Client: What stands out at this site on the cell division protein BolA, from a Gammaproteobacteria bacterium?

Consultant: A tyrosine on a helix, surrounded by binder side chains, with a strand running nearby. All structures and binding changes here are computed, and none is confirmed by measurement.

Client: Here is the target: MEAEALKARLKSDLSAESVDVSLDGDRAAINVVAAVFEGLSRVKRQQMVYRYLNNEITSGAIHAVTISAKAPSER

And the starting nanobody: QVQLQESGGGLVQAGGSLRLSCAASGSTSDIYNMGWYRQAPGKEREFVATIVLYDYPFYADSVKGRFTISRDNAKNTVYLQMNSLKPEDTAVYYCAVGFGDELSIRPEDLYWGQGTQVTVSS

The predicted pose of the binder on its target:
Amino acid sequence: MEAEALKARLKSDLSAESVDVSLDGDRAAINVVAAVFEGLSRVKRQQMVYRYLNNEITSGAIHAVTISAKAPSER
Amino acid sequence: QVQLQESGGGLVQAGGSLRLSCAASGSTSDIYNMGWYRQAPGKEREFVATIVLYDYPFYADSVKGRFTISRDNAKNTVYLQMNSLKPEDTAVYYCAVGFGDELSIRPEDLYWGQGTQVTVSS
Repeated sequence: MEAEALKARLKSDLSAESVDVSLDGDRAAINVVAAVFEGLSRVKRQQMVYRYLNNEITSGAIHAVTISAKAPSER
Repeated sequence: QVQLQESGGGLVQAGGSLRLSCAASGSTSDIYNMGWYRQAPGKEREFVATIVLYDYPFYADSVKGRFTISRDNAKNTVYLQMNSLKPEDTAVYYCAVGFGDELSIRPEDLYWGQGTQVTVSS
């Protein structure tokens, strides 16, 4: 999956205020700011993002992922 | 300073099931993912499954639908339920843990157990 497609998918599906996706070889860094994260646990927030990376991780295209998932008030 | 203790390996006939366990002790508060890898004779160690925190699993394509990973956070223990086992699943199975705020399945980023042998006879 390309970075721009992932960014667009996350922004649309999560109604995100901002999304930043950086793919560097087999490493991905994902930053999402969305109101949907308000009051959610770290586990739940990360689950909401990881679902978009499932195929890339299981296929071995991505071996490392960092996720920052924040509510707008936490920026 | 994490210590990992695997158990549950053994000999089983094709089509059978095994359940692996890996208990983590020591410095466990910062564990991000716990998972399983395997190494068959003459082959490189390969990813099997990992579970992020206690809730989100990833599986290699070769085991998807047959293996289930789960984690008991209170016990710092990860489990691998292996069903519909095939001779190709024969390997030493290693528990591995990653720390911090990064999911990594790269071997060099992980802390490793000693391994437990799984042998599937035809």

Numbering runs sequentially along each chain, and mutations are always the binder's. In E102Q/I105G, CDR3's E102 starts out salt-bridged to target R27 and against A64 and T66, while I105 rests on target H63, backbone bonded to backbone. Is the change favourable?

Consultant: No, it is predicted to be unfavourable, so the start remains the running best. No reliable pose emerges. Glutamine gives up the charge and glycine may loosen the loop; either could be responsible.

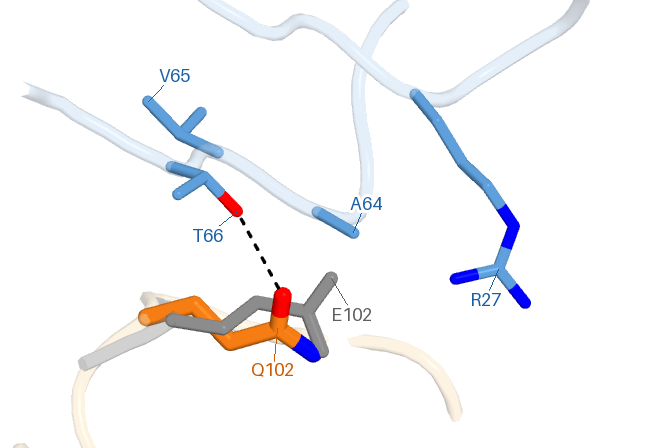
E102Q beside target R27, A64, V65 and T66, with the old side chain gray, the new one orange and target residues blue. Dashes in these pictures mark polar contacts in a single prediction; the text follows the consensus of the predictions, so the two can differ.

Client: CDR1's Y32 lies against target R42 and Q46 and hydrogen-bonds to Q46 and Y50, the helix tyrosine. D109 only grazes target R27. Y32K/D109Y: keep, cut or indifferent?

Consultant: Cut; predicted binding worsens sharply, with no dependable pose. Lysine probably suits the spot poorly, losing the ring and bringing positive charge near target R42, though D109Y may contribute.

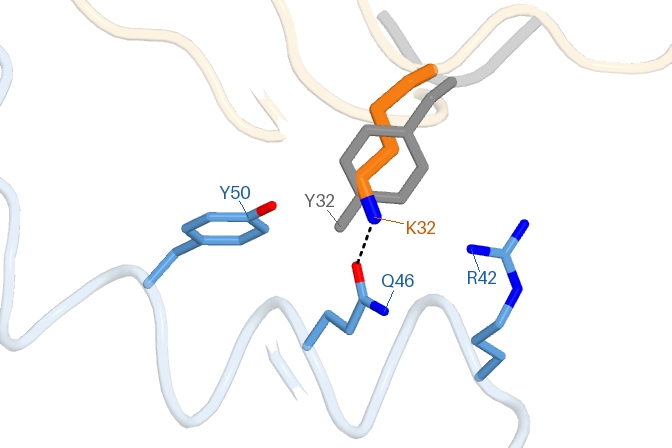
Y32K with target R42, Q46 and Y50.

Client: Both I105 and R106 touch target H63, and R106 forms a salt bridge with target D26 while sitting near R27. Is I105L/R106Y neutral?

Consultant: No, it is predicted to be highly beneficial and becomes the running best. L105 retains the hold on target H63. Y106 hydrogen-bonds to target D26 and lies against D26, R27 and H63. Binder L53 and D55 gain helix contacts, while E102 loses its salt bridge. Replacing repulsion between two arginines with ring packing plausibly helps, but leucine may share the credit.

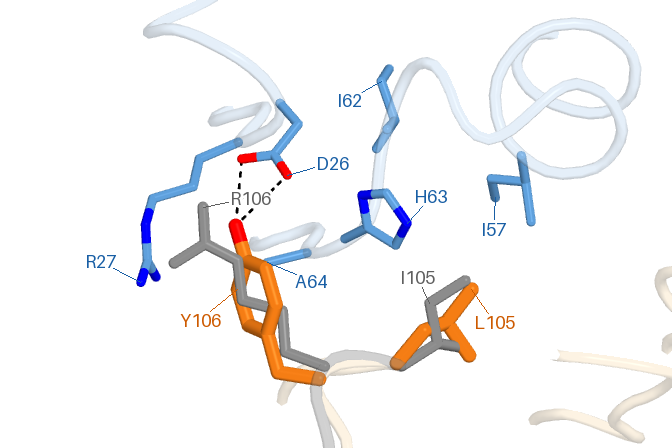
R106Y and I105L with target D26, R27, I62 and H63.

Client: In CDR2, L53 nestles against target V43, Q46, Q47 and Y50, its backbone bonding to Q47. Y59's backbone bonds to target T58. Is L53Y/Y59F stronger or weaker than the running best?

Consultant: Much weaker, by prediction. Y53 hydrogen-bonds to target R42 and, of its old partners, retains only V43; F59 hardly reaches T58. The ring may be too bulky for leucine's niche.

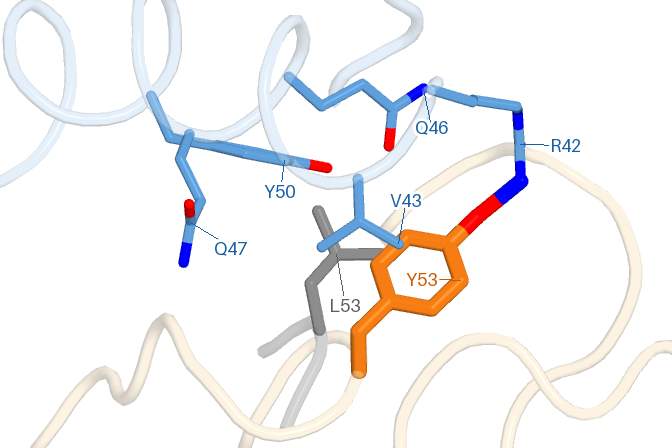
L53Y with target R42, V43, Q46, Q47 and Y50.

Client: D55 hydrogen-bonds to target Q47, and G100 just brushes target R42. Does D55P/G100E favour binding?

Consultant: No, it is computed to be strongly unfavourable. Proline loses the bond and E100 finds no lasting partner. Binder D101 and E102 gain salt bridges, but L53 comes off target V43 and Y50. Both mutations restrict the backbone, which may distort the loops.

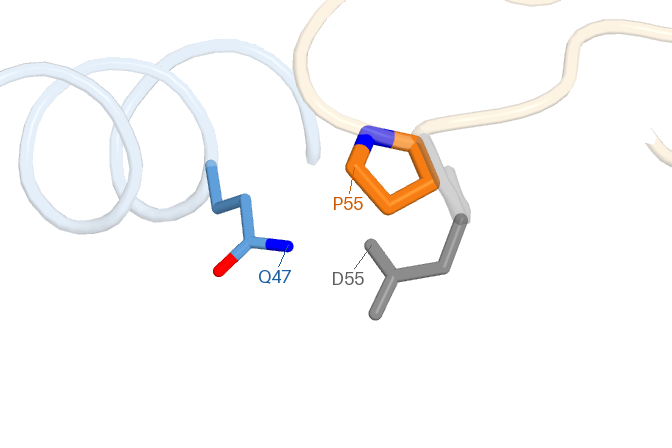
D55P beside target Q47.

Client: Y54 leans on target V43. L103 sits against target Y50 and V65 and pairs with V65's backbone. What is your call on Y54D/L103S?

Consultant: Cut; modelled binding falls steeply. D54 has no stable contact, and S103 keeps only the backbone bond. Two nonpolar surfaces of the target lose cover, which likely explains the drop.

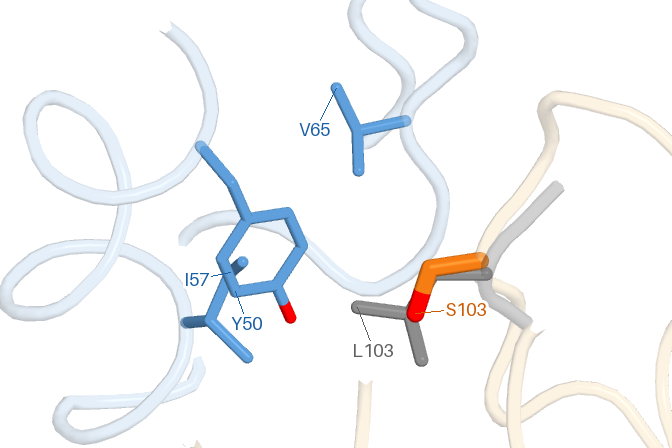
L103S with target Y50, I57 and V65.

Client: Y32 now bonds to target Q46 and Y50 and rests on Y50, while Y59 has its backbone bond to target T58. Is Y32I/Y59F a neutral change?

Consultant: No, it is predicted to be very detrimental. Both new residues only skim their partners, target Y50 and T58. Isoleucine has no hydroxyl to offer, suggesting that position 32 needs more than hydrophobic bulk, though Y59F clouds the comparison.

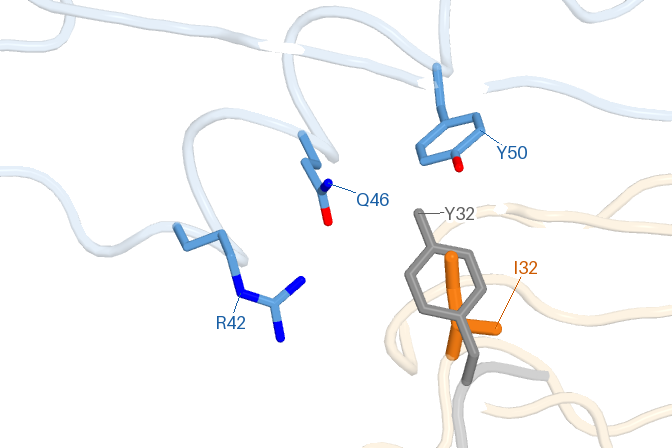
Y32I with target R42, Q46 and Y50.

Client: Y54H/Y59F alters the residues touching target V43 and T58. Which describes it better, stronger or weaker?

Consultant: Weaker, in the prediction. Both contacts fade, and binder L53 leaves target Y50. A smaller, more polar histidine may cover valine poorly. Phenylalanine could in principle make the same backbone bond, so the contacts leave that loss unexplained.

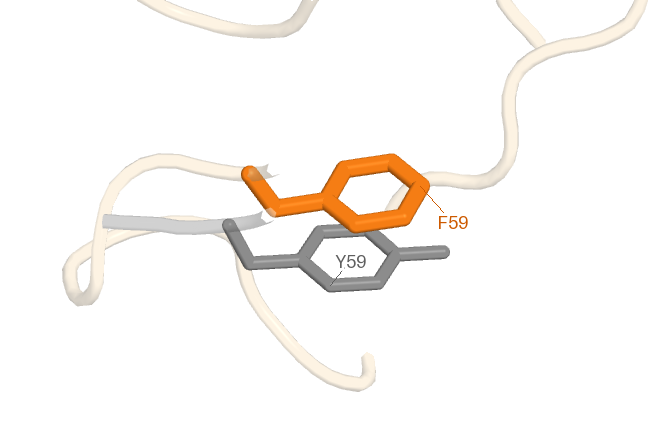
Y59F, with no target residue close enough to be drawn.

Client: Y56 lies on target Y50 and R51 and bonds to R51's backbone; F99 has no consistent target contact. Is Y56F/F99Q favourable?

Consultant: Yes, it is predicted to be favourable and is the new running best. F56 gives up the hydrogen bond and settles against target Q47, Y50 and R51, so nonpolar packing seems sufficient there. Q99 also stays clear of the target, though it could act indirectly.

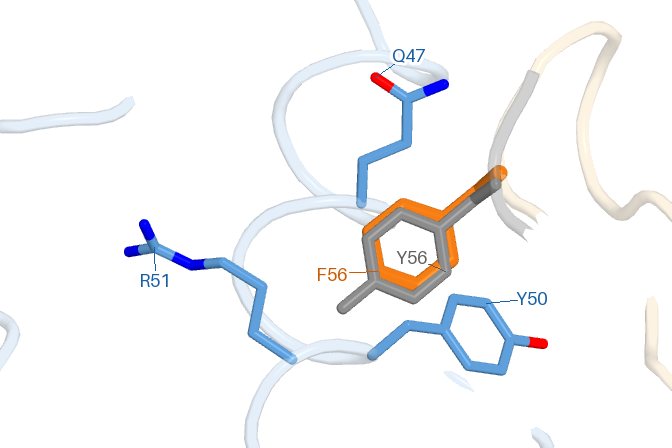
Y56F with target Q47, Y50 and R51.

Client: With D55 bonded to target Q47 and F56 against Q47, Y50 and R51, should I keep or cut D55S/F56V?

Consultant: Keep; predicted binding improves, making this the running best. Serine preserves the bond, valine touches the same residues, and framework K64 gains a hydrogen bond to target N54. Apparently neither charge nor ring is required, though the contacts don't reveal which mutation helps.

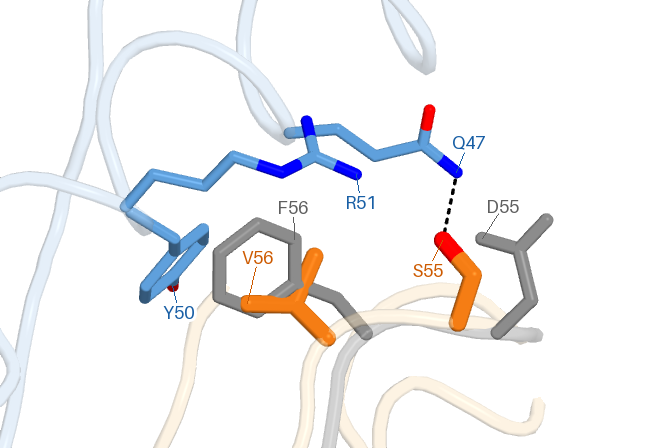
F56V and D55S with target Q47, Y50 and R51.

Client: F58 fits against target Y50, N54 and I57, and L105 holds target H63. Is F58Y/L105V neutral for binding?

Consultant: No, the prediction is severely detrimental, without a trustworthy pose. An added hydroxyl may crowd the space beside target I57, or the shorter valine may cover H63 poorly.

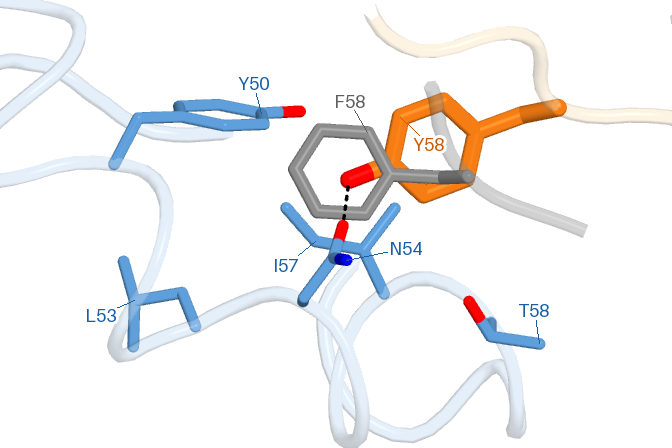
F58Y with target Y50, L53, N54, I57 and T58.

Client: Binder L53 touches target Q46, Q47 and Y50, and both it and S55 hydrogen-bond to Q47. Does L53M/S55G make a stronger or a weaker binder?

Consultant: A weaker one is expected. Neither new residue holds a contact. Binder Y54 picks up target R42, Q46 and Q47, but Y32 loses its bond to Q46 and L103 leaves Y50. Two more flexible residues probably let CDR2 rearrange.

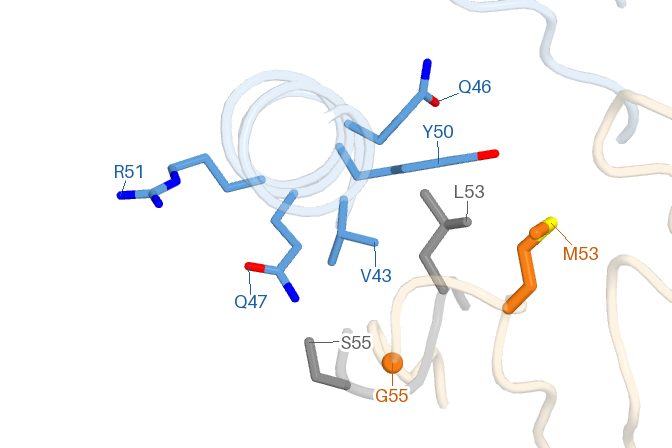
L53M and S55G with target V43, Q46, Q47, Y50 and R51.

Client: Y32 bonds to target Q46 and Y50; Y106 bonds to target D26 and covers R27 and H63. Would Y32A/Y106W be favourable?

Consultant: No, it is predicted to be markedly unfavourable, and the pose is uncertain. Alanine removes both ring and hydroxyl, while tryptophan is bulkier and places its donor differently. Either could undo the fit.

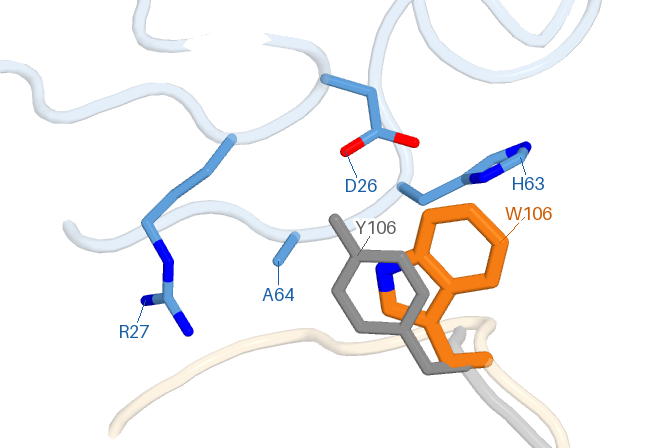
Y106W with target D26, R27, H63 and A64.

Client: V56 meets target Q47, Y50 and R51, and L103 meets target Y50 and V65. Keep, cut or indifferent on V56I/L103F?

Consultant: Cut; computed binding worsens. Yet both residues retain their partners, F103 adds target I57, and binder Y106 adds target A64. The contacts don't account for the decline, and touching more of the target need not mean fitting it better.

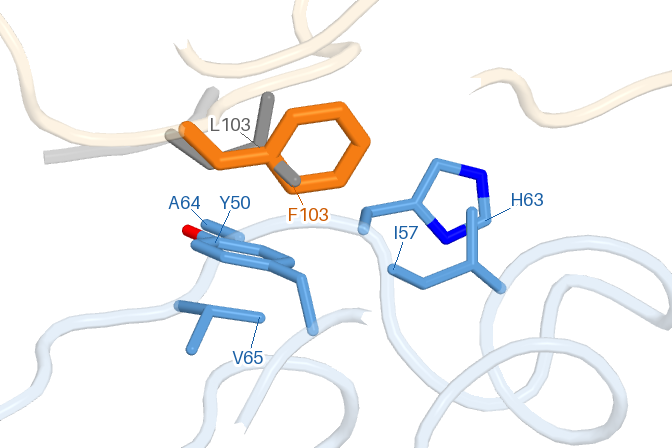
L103F with target Y50, I57, H63, A64 and V65.

Client: Y59K/Y106F changes the residues hydrogen-bonded to target T58 and D26. Is that neutral?

Consultant: No, it is modelled as very detrimental, with no convincing pose. Phenylalanine lacks the hydroxyl that could bond to target D26, a plausible cost, but lysine also replaces a whole ring at 59.

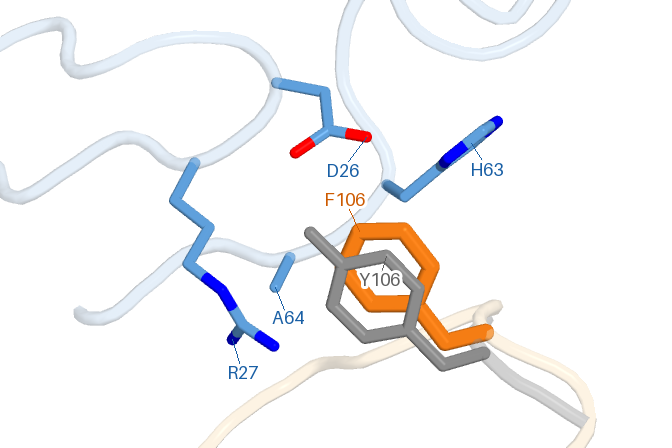
Y106F with target D26, R27, H63 and A64.

Client: V52 and V56 both touch target Y50, with V56 also on Q47 and R51. Stronger or weaker for V52W/V56Y?

Consultant: Far weaker, by prediction, and no pose can be trusted. Earlier designs accommodate tyrosine at 56, so suspicion falls mainly on tryptophan, probably too large for the space beside target Y50.

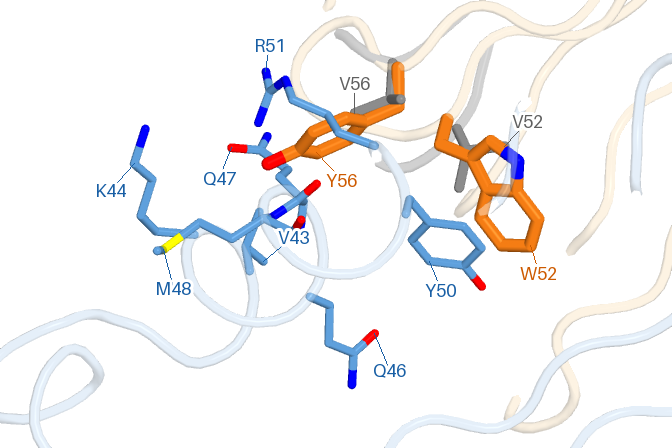
V56Y and V52W, laid onto the earlier design's pose, with target residues including Q46, Q47, Y50 and R51.

Client: E102 now just rests on target T66, while L105 packs and pairs with target H63. Is E102V/L105I a favourable change?

Consultant: No, it is predicted to be strongly unfavourable, with the pose unresolved. Both new side chains branch next to the backbone, which might reshape CDR3. The starting design docks with isoleucine at 105, so that residue alone is an incomplete explanation.

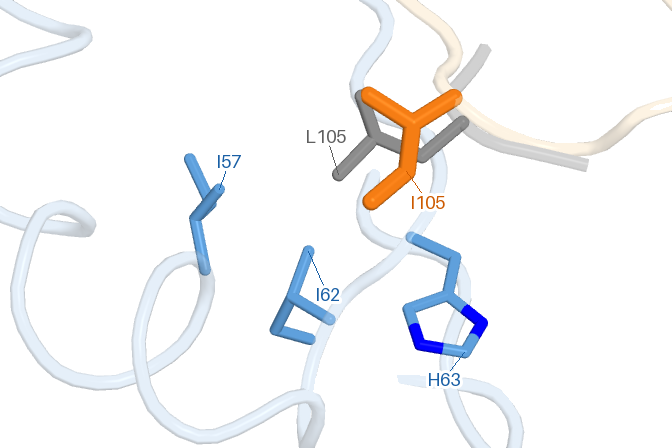
L105I with target I57, I62 and H63.

Client: F58 lies against target Y50, N54 and I57, and E102 against target T66. Your call on F58Y/E102Q?

Consultant: Cut; expected binding drops heavily, with no credible pose. Each mutation also appears in another variant that loses its pose, so both are suspect, but neither is tested alone.

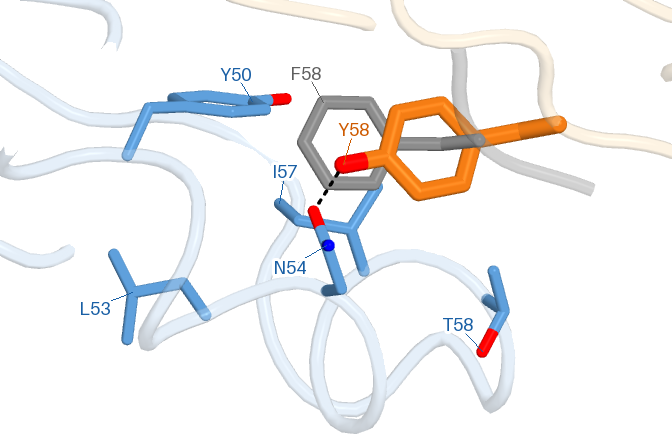
F58Y with target Y50, L53, N54, I57 and T58.

Client: Which design is best overall?

Consultant: The one carrying D55S/Y56V/F99Q/I105L/R106Y. It is predicted to bind far better than the start, with a confidently modelled interface.

Its sequence is: QVQLQESGGGLVQAGGSLRLSCAASGSTSDIYNMGWYRQAPGKEREFVATIVLYSVPFYADSVKGRFTISRDNAKNTVYLQMNSLKPEDTAVYYCAVGQGDELSLYPEDLYWGQGTQVTVSS

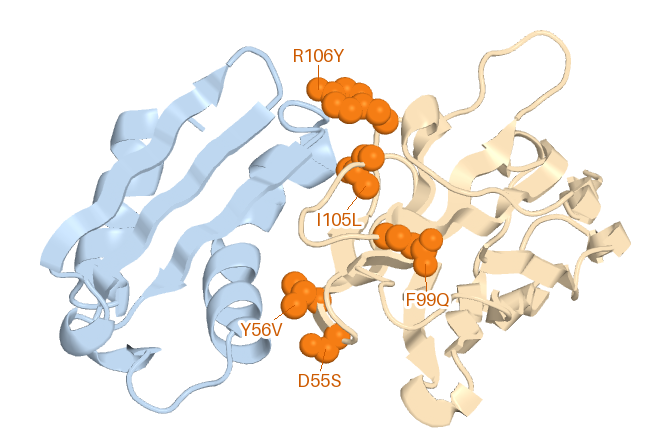
The final complex, with the target pale blue, the binder pale orange and side chains that differ from the start as orange spheres.

Client: What does this target want from a binder?

Consultant: The predictions favour surrounding target Y50 with well-sized nonpolar side chains: valine at binder positions 52 and 56, leucine at 53 and 103, and phenylalanine at 58. Along the helix, they favour Y32 bonding to target Q46 and Y50, Y54 covering V43, and a small polar residue at 55 bonding to Q47. Binder Y59 adds a backbone bond to target T58.

In CDR3, they favour L103 and L105 pairing with the backbone of target V65 and H63, E102 beside T66, and tyrosine at 106, bonding to D26 and covering R27 and H63.

They disfavour variants that replace the tyrosines at 32, 54, 59 or 106, put larger rings at 52, 53 or 103, add a hydroxyl at 58, or place proline or glycine at 55. Because every mutation comes paired with another, each single-position preference remains an inference.